Engineer: The target is an S41 family peptidase.

Target sequence: MGYLKFNKFDPDESATDVVDAAFEFLKNSDGMIIDLRDTVGGSPLLAQFILGYFFPPNTPLWEVVDHENKRINAVIAMEHAGHKKFQADYPVWLLTSRNSASATEIFIGVMQANKKAIVVGSTTAGAGFYVGVRQITPELVFRISLSKPVISANQMNWEKTGIKPDIEVPAMDAMSYAIKAISETLRPR

Starting minibinder: MKRFRLFGKEFTADEFYDYLRDDLGYTLVGLAIDFDEEPIAYLAFKKGDKIYLFRLEKSDDPDVFDIDELDEDDDEDYFDADELPLF

This is the structural model for those sequences.
Amino acid sequence: MGYLKFNKFDPDESATDVVDAAFEFLKNSDGMIIDLRDTVGGSPLLAQFILGYFFPPNTPLWEVVDHENKRINAVIAMEHAGHKKFQADYPVWLLTSRNSASATEIFIGVMQANKKAIVVGSTTAGAGFYVGVRQITPELVFRISLSKPVISANQMNWEKTGIKPDIEVPAMDAMSYAIKAISETLRPR
Amino acid sequence: MKRFRLFGKEFTADEFYDYLRDDLGYTLVGLAIDFDEEPIAYLAFKKGDKIYLFRLEKSDDPDVFDIDELDEDDDEDYFDADELPLF
Repeated sequence: MGYLKFNKFDPDESATDVVDAAFEFLKNSDGMIIDLRDTVGGSPLLAQFILGYFFPPNTPLWEVVDHENKRINAVIAMEHAGHKKFQADYPVWLLTSRNSASATEIFIGVMQANKKAIVVGSTTAGAGFYVGVRQITPELVFRISLSKPVISANQMNWEKTGIKPDIEVPAMDAMSYAIKAISETLRPR
Repeated sequence: MKRFRLFGKEFTADEFYDYLRDDLGYTLVGLAIDFDEEPIAYLAFKKGDKIYLFRLEKSDDPDVFDIDELDEDDDEDYFDADELPLF
């Protein structure tokens, strides 16, 4: 059993090197808990990169739609070196909380909708729009919603509602639940 | 492939993991990544009831990480001791 925790989806290009290093240690685990309870969001690109460990290349992940619901972009699973892919039946649990937001919700939504992971914890933050900044006057700037992601597999968006876990427990109990569930699935070695 | 350097020697992840398991009896428990400044990964290994932490920092080579074993006093900021997986 493996455990992975991180505090955000970092936008720096070097973030993928650290994630790759981490996954070199996790690749031989027989199940994984990814703890997203304190992961506040960040870069959709790093989310796409990490999802590439769990999906065949070119698998549809999410789509970006404008305010008229016209599709303006599509995001697919990237190709990783073949030895870095997990098997299709590799068990994953995601731990979630009300702090899990934005790019973290993209990651959770993709994994949940494709039944790639079981989500355990509490409903996420509900930050479901890509937000832009519009200069109105020299002294006034407004944040406005320009587009939104929708999960390719179920067309869901989580703005204001959040992503509901598969197994709803208080976030503080999510870890113990997942450990028990993985232990029962894998059986004694 | 990433390489991991300790005392001037380089290992693959498998070689380092096998060394810790076979020579020291450590088993991998989990991994945390801190992205607040320079990206740093922390590995937690277990032997009996004791946890051993290793810090992985990027070197000038993007494929090489320096390994440092953390003191017992440094370990609590990266993993919740009450939640760290029990094996």

Analyst: All structures and outcomes here are computed predictions, not measurements.

Engineer: Is predicted binding preserved, improved, or reduced following D14→E/F35→G/P39→L/P62→G in the binder?

Analyst: Greatly reduced. The binder's loop residue F35 rests against target F6, K8, D10, A15 and L46, whereas glycine offers only backbone hydrogen bonds. E14 also loses the salt bridge to target K27, while L39 reaches target D10 and A15. Losing the ring probably matters, though no mutation is isolated.

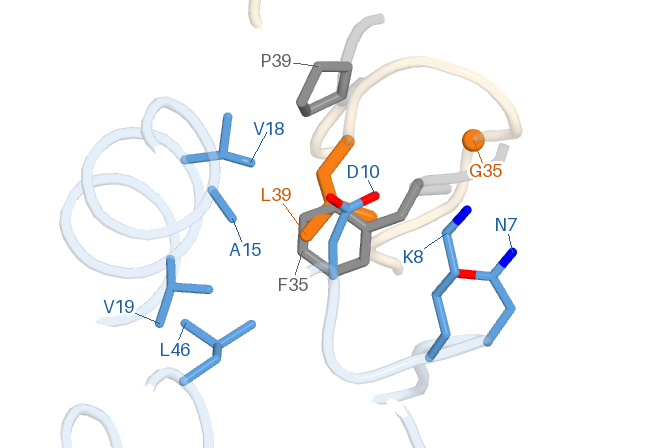
F35→G and P39→L near target K8, D10, A15, V18 and L46, with old side chains gray, new ones orange and target residues blue. These views use one predicted model apiece and draw its polar contacts as dashes; the text goes by what most predictions agree on, which may be fewer bonds.

Engineer: Could M1→F/K2→R/F16→M/F79→I weaken the interaction?

Analyst: Yes, it is predicted to weaken it sharply. Binder R2 adds a salt bridge to target D20 but approaches the like-charged target K84. I79 loses contact with target Y3, while M16 still meets target F25. Repulsion and lost aromatic packing may outweigh the gains.

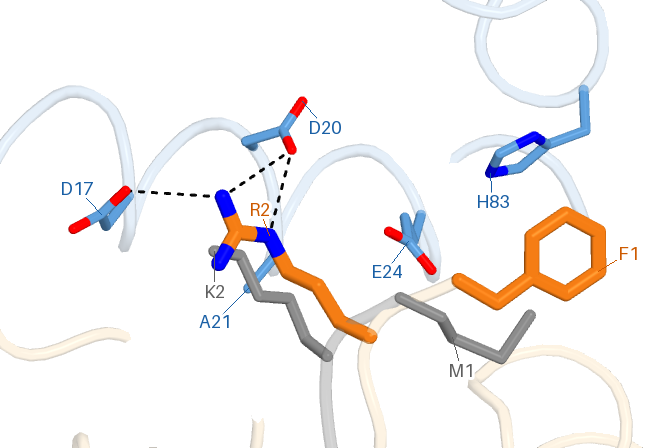
K2→R and M1→F with target D17, D20, A21, E24 and H83.

Engineer: How does F4→M/A41→E/F65→L/F87→V change binding?

Analyst: It severely erodes predicted binding, and no reliable complex emerges. The binder's strand residues F4 and F65 normally cover a target helix around V18, A21 and F25. Removing both rings while placing a charge near target V18 plausibly spoils that hydrophobic fit.

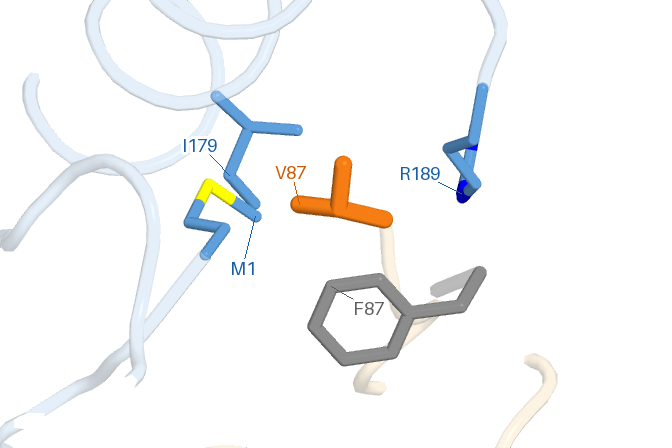
F87→V, overlaid on the earlier design's pose, with target M1, I179 and R189.

Engineer: Will the target be bound less tightly after I33→L?

Analyst: No, the prediction is tighter binding. This binder strand position keeps its contacts with target L4, V18, V19 and A22, adding F6 and a backbone hydrogen bond to N7. Leucine branches farther from the backbone, which may suit this hydrophobic patch. This becomes the best design so far.

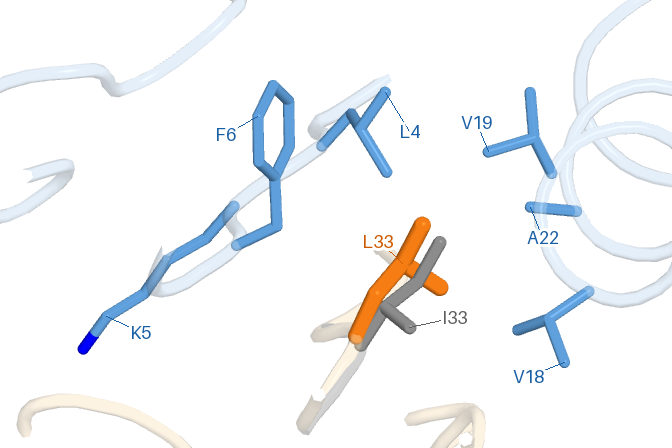
I33→L among target L4, K5, F6, V18, V19 and A22.

Engineer: Does adding A41→H preserve, improve, or reduce binding?

Analyst: It reduces predicted binding. Alanine on this binder strand only grazes target V18. Histidine presses against it, but binder P39 loses target V18, and binder L33 and F35 lose target V19 and F6, respectively. The larger side chain seems to crowd its neighbors.

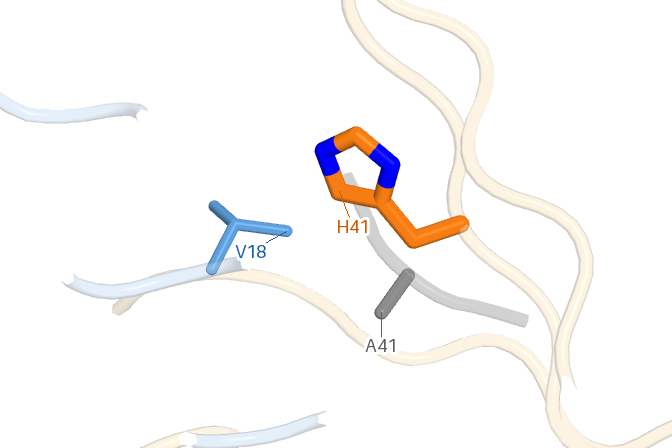
A41→H beside target V18.

Engineer: Could L33→M/P39→L/F65→K/E83→S weaken the interaction?

Analyst: Yes, weaker binding is expected. Binder K65 gains a salt bridge to target D17 but leaves target V18. M33 loses the backbone bond to target N7, and S83 gives up the salt bridge to target R37. Any of these losses could contribute.

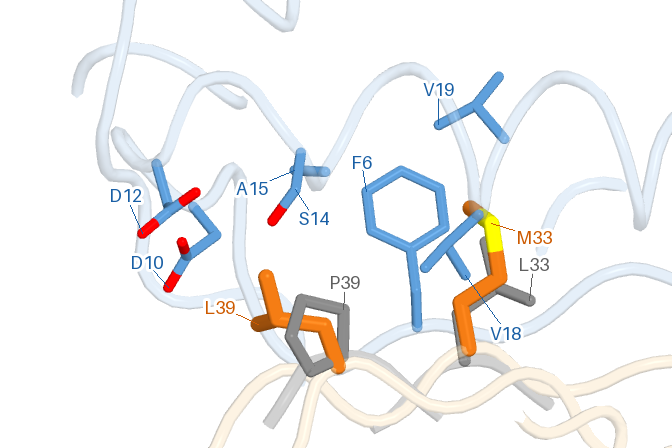
L33→M and P39→L with target F6, D12, S14, V18 and V19.

Engineer: Explain briefly how K2→R/D14→E/A32→I/P39→V changes binding.

Analyst: It erodes modelled binding badly. Binder R2 shifts its salt bridging from target D17 to D20 and E24, again approaching target K84. E14 loses target K27 and N28, and the unchanged binder L33 loses target N7, V19 and A22, suggesting widespread disturbance.

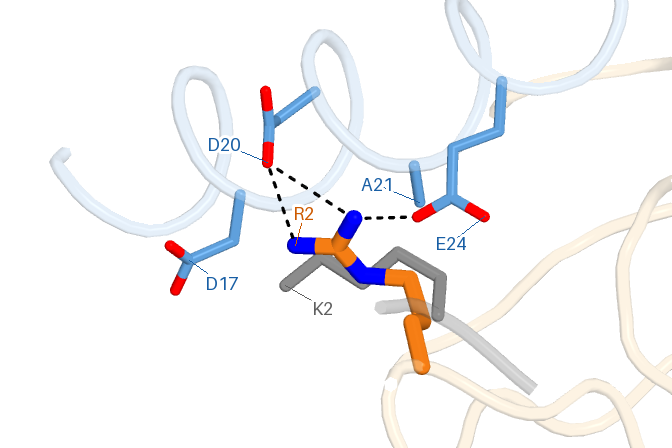
K2→R with target D17, D20, A21 and E24.

Engineer: Will the target be held less tightly after F4→H/D34→E/L43→R/K58→L?

Analyst: Yes, far less tightly in the prediction, which cannot place the binder reliably. Binder F4 and L43 normally lie against target F25, so polar or charged replacements may be poorly tolerated beside that ring. The other mutations could also contribute.

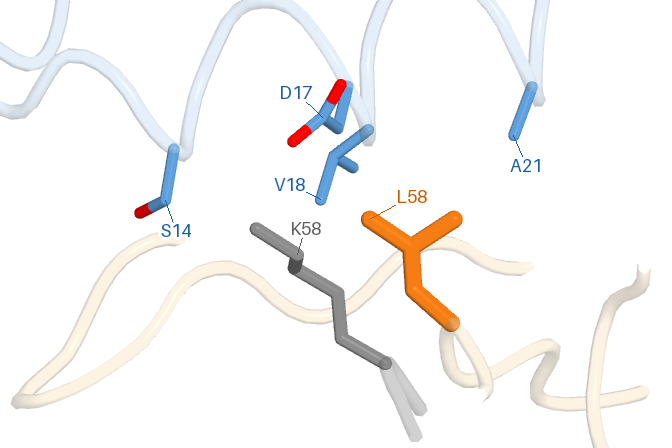
K58→L, overlaid on the earlier design's pose, with target S14, D17, V18 and A21.

Engineer: Is binding preserved, improved, or reduced following L31→I/D36→S/I40→V/K58→M?

Analyst: Improved, by prediction. Binder I31 keeps the strand pairing with target Y3 and K5 and adds contact with L4. S36 still hydrogen-bonds to target N7, and M58 stays against target S14 and D17 without the salt bridge. Isoleucine's preference for strands may help, but the credit cannot be divided. Binder L33 loses target N7 and A22, so those contacts appear dispensable. All four mutations join L33 in the best design so far.

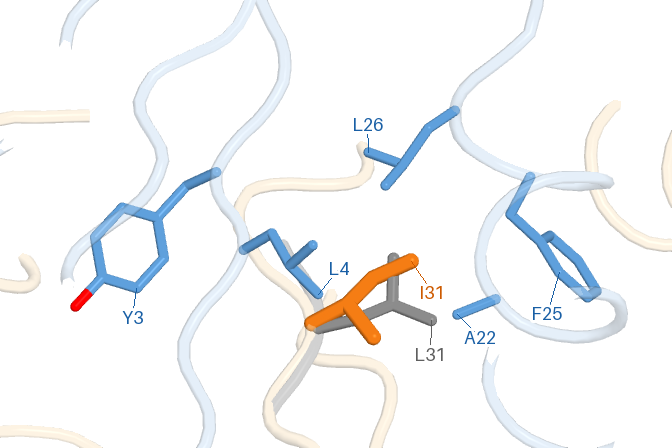
L31→I with target Y3, L4, A22, F25 and L26.

Engineer: Could D75→I weaken the interaction?

Analyst: Unlikely; predicted binding stays similar. Neither residue at this binder helix position makes lasting contact with the target. The mutation is not kept.

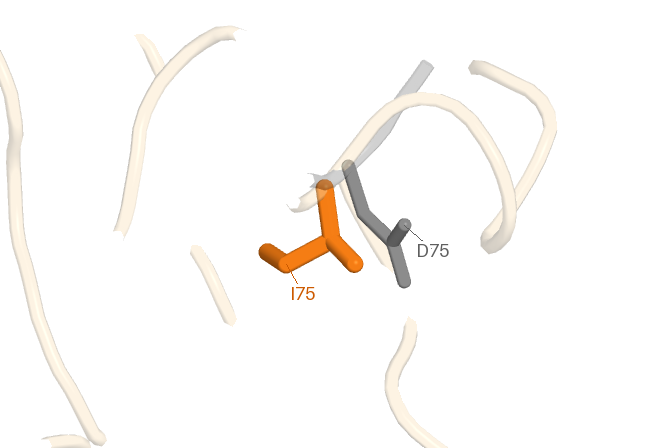
D75→I, with no target residue close enough to draw.

Engineer: What does F87→Q do to binding?

Analyst: It leaves computed binding about as is, and is not carried forward. The binder's terminal ring gives up target Y3, M175 and I179, while glutamine hydrogen-bonds to the backbone of target M1. Binder L84 and P85 now meet target Y3, perhaps compensating.

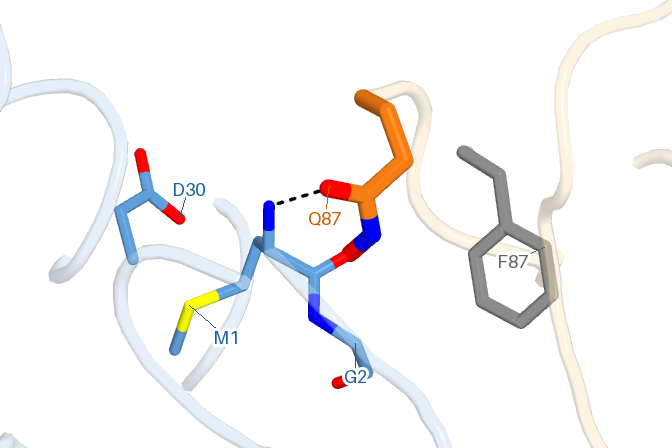
F87→Q, with the old binder overlaid on the new pose, near target M1, G2 and D30.

Engineer: Will the target be bound less tightly after I31→N/L33→R/F65→V/F87→Y?

Analyst: Yes, much weaker binding is predicted, with no dependable bound arrangement. Binder I31 and L33 normally tuck against hydrophobic target residues including L4, F6, V19 and L26. Burying an amide and a charge there is probably costly, and valine at binder position 65 offers less surface.

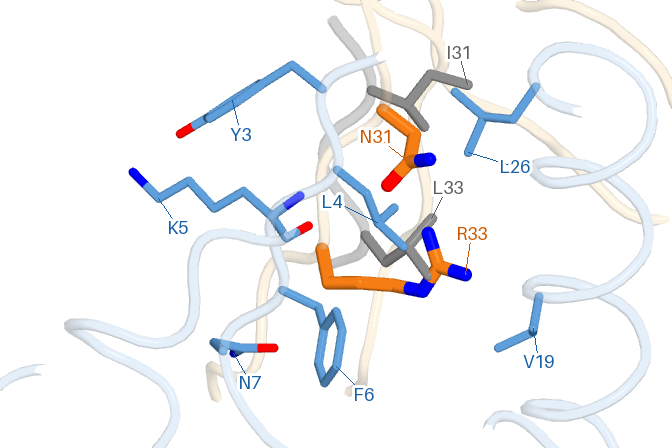
L33→R and I31→N, overlaid on the earlier design's pose, with target L4, F6, V19 and L26.

Engineer: Does L56→M preserve, improve, or reduce binding?

Analyst: It reduces predicted binding. Leucine on this binder strand only brushes target F25, while methionine settles against both A21 and F25. However, binder K2, A13 and F35 lose packing with target D17, F25 and L46, respectively. The local gain may unsettle the wider fit.

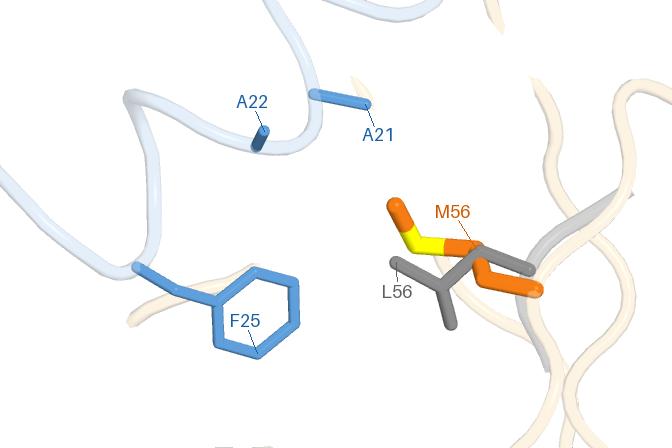
L56→M with target A21, A22 and F25.

Engineer: Could Y17→L weaken the interaction?

Analyst: Unlikely; it is expected to stay similar. Leucine on the binder's first helix makes fuller contact with target F25 than tyrosine does, apparently to little benefit. Tyrosine stays.

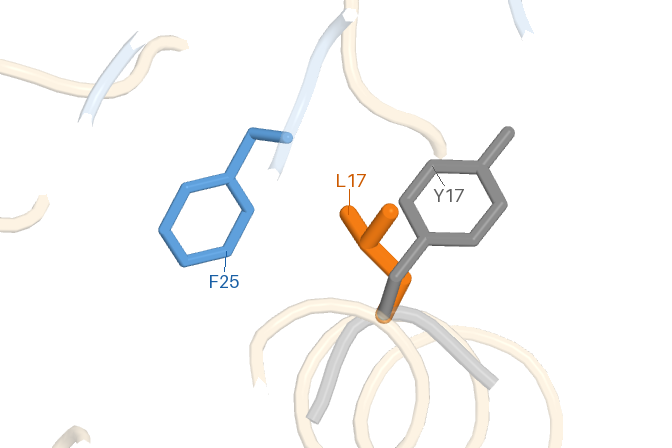
Y17→L beside target F25.

Engineer: How does D14→S/T27→N/L86→Q/F87→L change binding?

Analyst: Predicted binding hardly changes, so these are not kept. Binder S14 retains the hydrogen bond to target N28 without the salt bridge to K27. The binder's last two residues release target Y3, M175, S176 and I179, with L87 meeting target M1 instead. Neither that bridge nor those tail contacts seems essential.

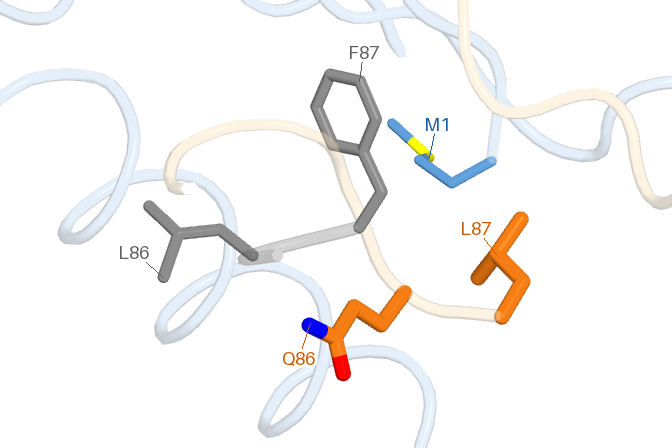
F87→L and L86→Q, with the old binder overlaid on the new pose, near target M1.

Engineer: Will the target be bound less tightly after Y52→F?

Analyst: No, about equally tightly in the prediction. This binder strand position has no stable target contact with or without the hydroxyl, and the mutation is left out.

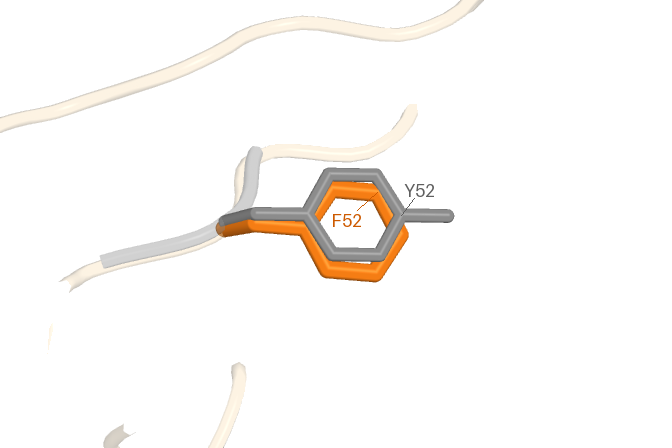
Y52→F, with no target residue near enough to show.

Engineer: Which design is best overall?

Analyst: The one carrying L31→I/I33→L/D36→S/I40→V/K58→M, which has a confidently modelled interface and is predicted to bind better than the start.

Final sequence: MKRFRLFGKEFTADEFYDYLRDDLGYTLVGIALDFSEEPVAYLAFKKGDKIYLFRLEMSDDPDVFDIDELDEDDDEDYFDADELPLF

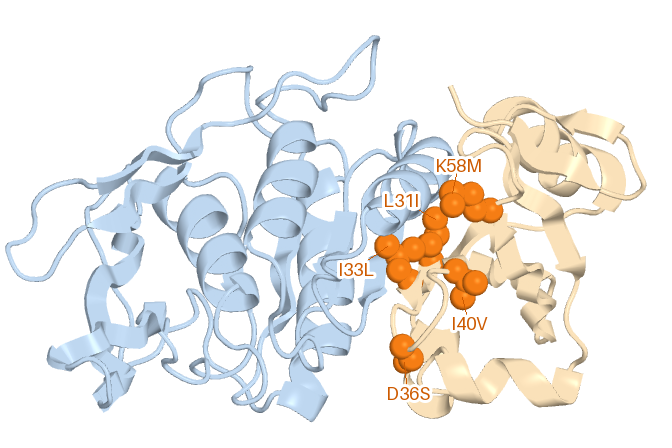
The whole final complex, with the target pale blue, the binder pale orange and side chains that differ from the start as orange spheres.

Engineer: What does this target want from a binder?

Analyst: The predictions favor a binder strand that pairs with target Y3 and K5 and presents branched hydrophobic side chains at positions 31 and 33. Leucine at 33 is the only improvement shown in isolation. In the adjoining loop, binder F35 covers target F6, A15 and L46, and a small polar residue at 36 hydrogen-bonds to target N7.

They also favor hydrophobic cover along the target helix bearing V18, A21 and F25, supplied by binder F4, F16, L28, P39, L43 and F65, with binder K2 pairing with target D17. Support for these comes from contacts and combined mutations, so their individual importance is uncertain.

The predictions argue against putting charges into these hydrophobic patches, stripping their aromatic rings, or crowding them with histidine at binder position 41 or methionine at 56. The binder's last two residues and positions away from the target are more forgiving. An added contact is worth little if it displaces those already there.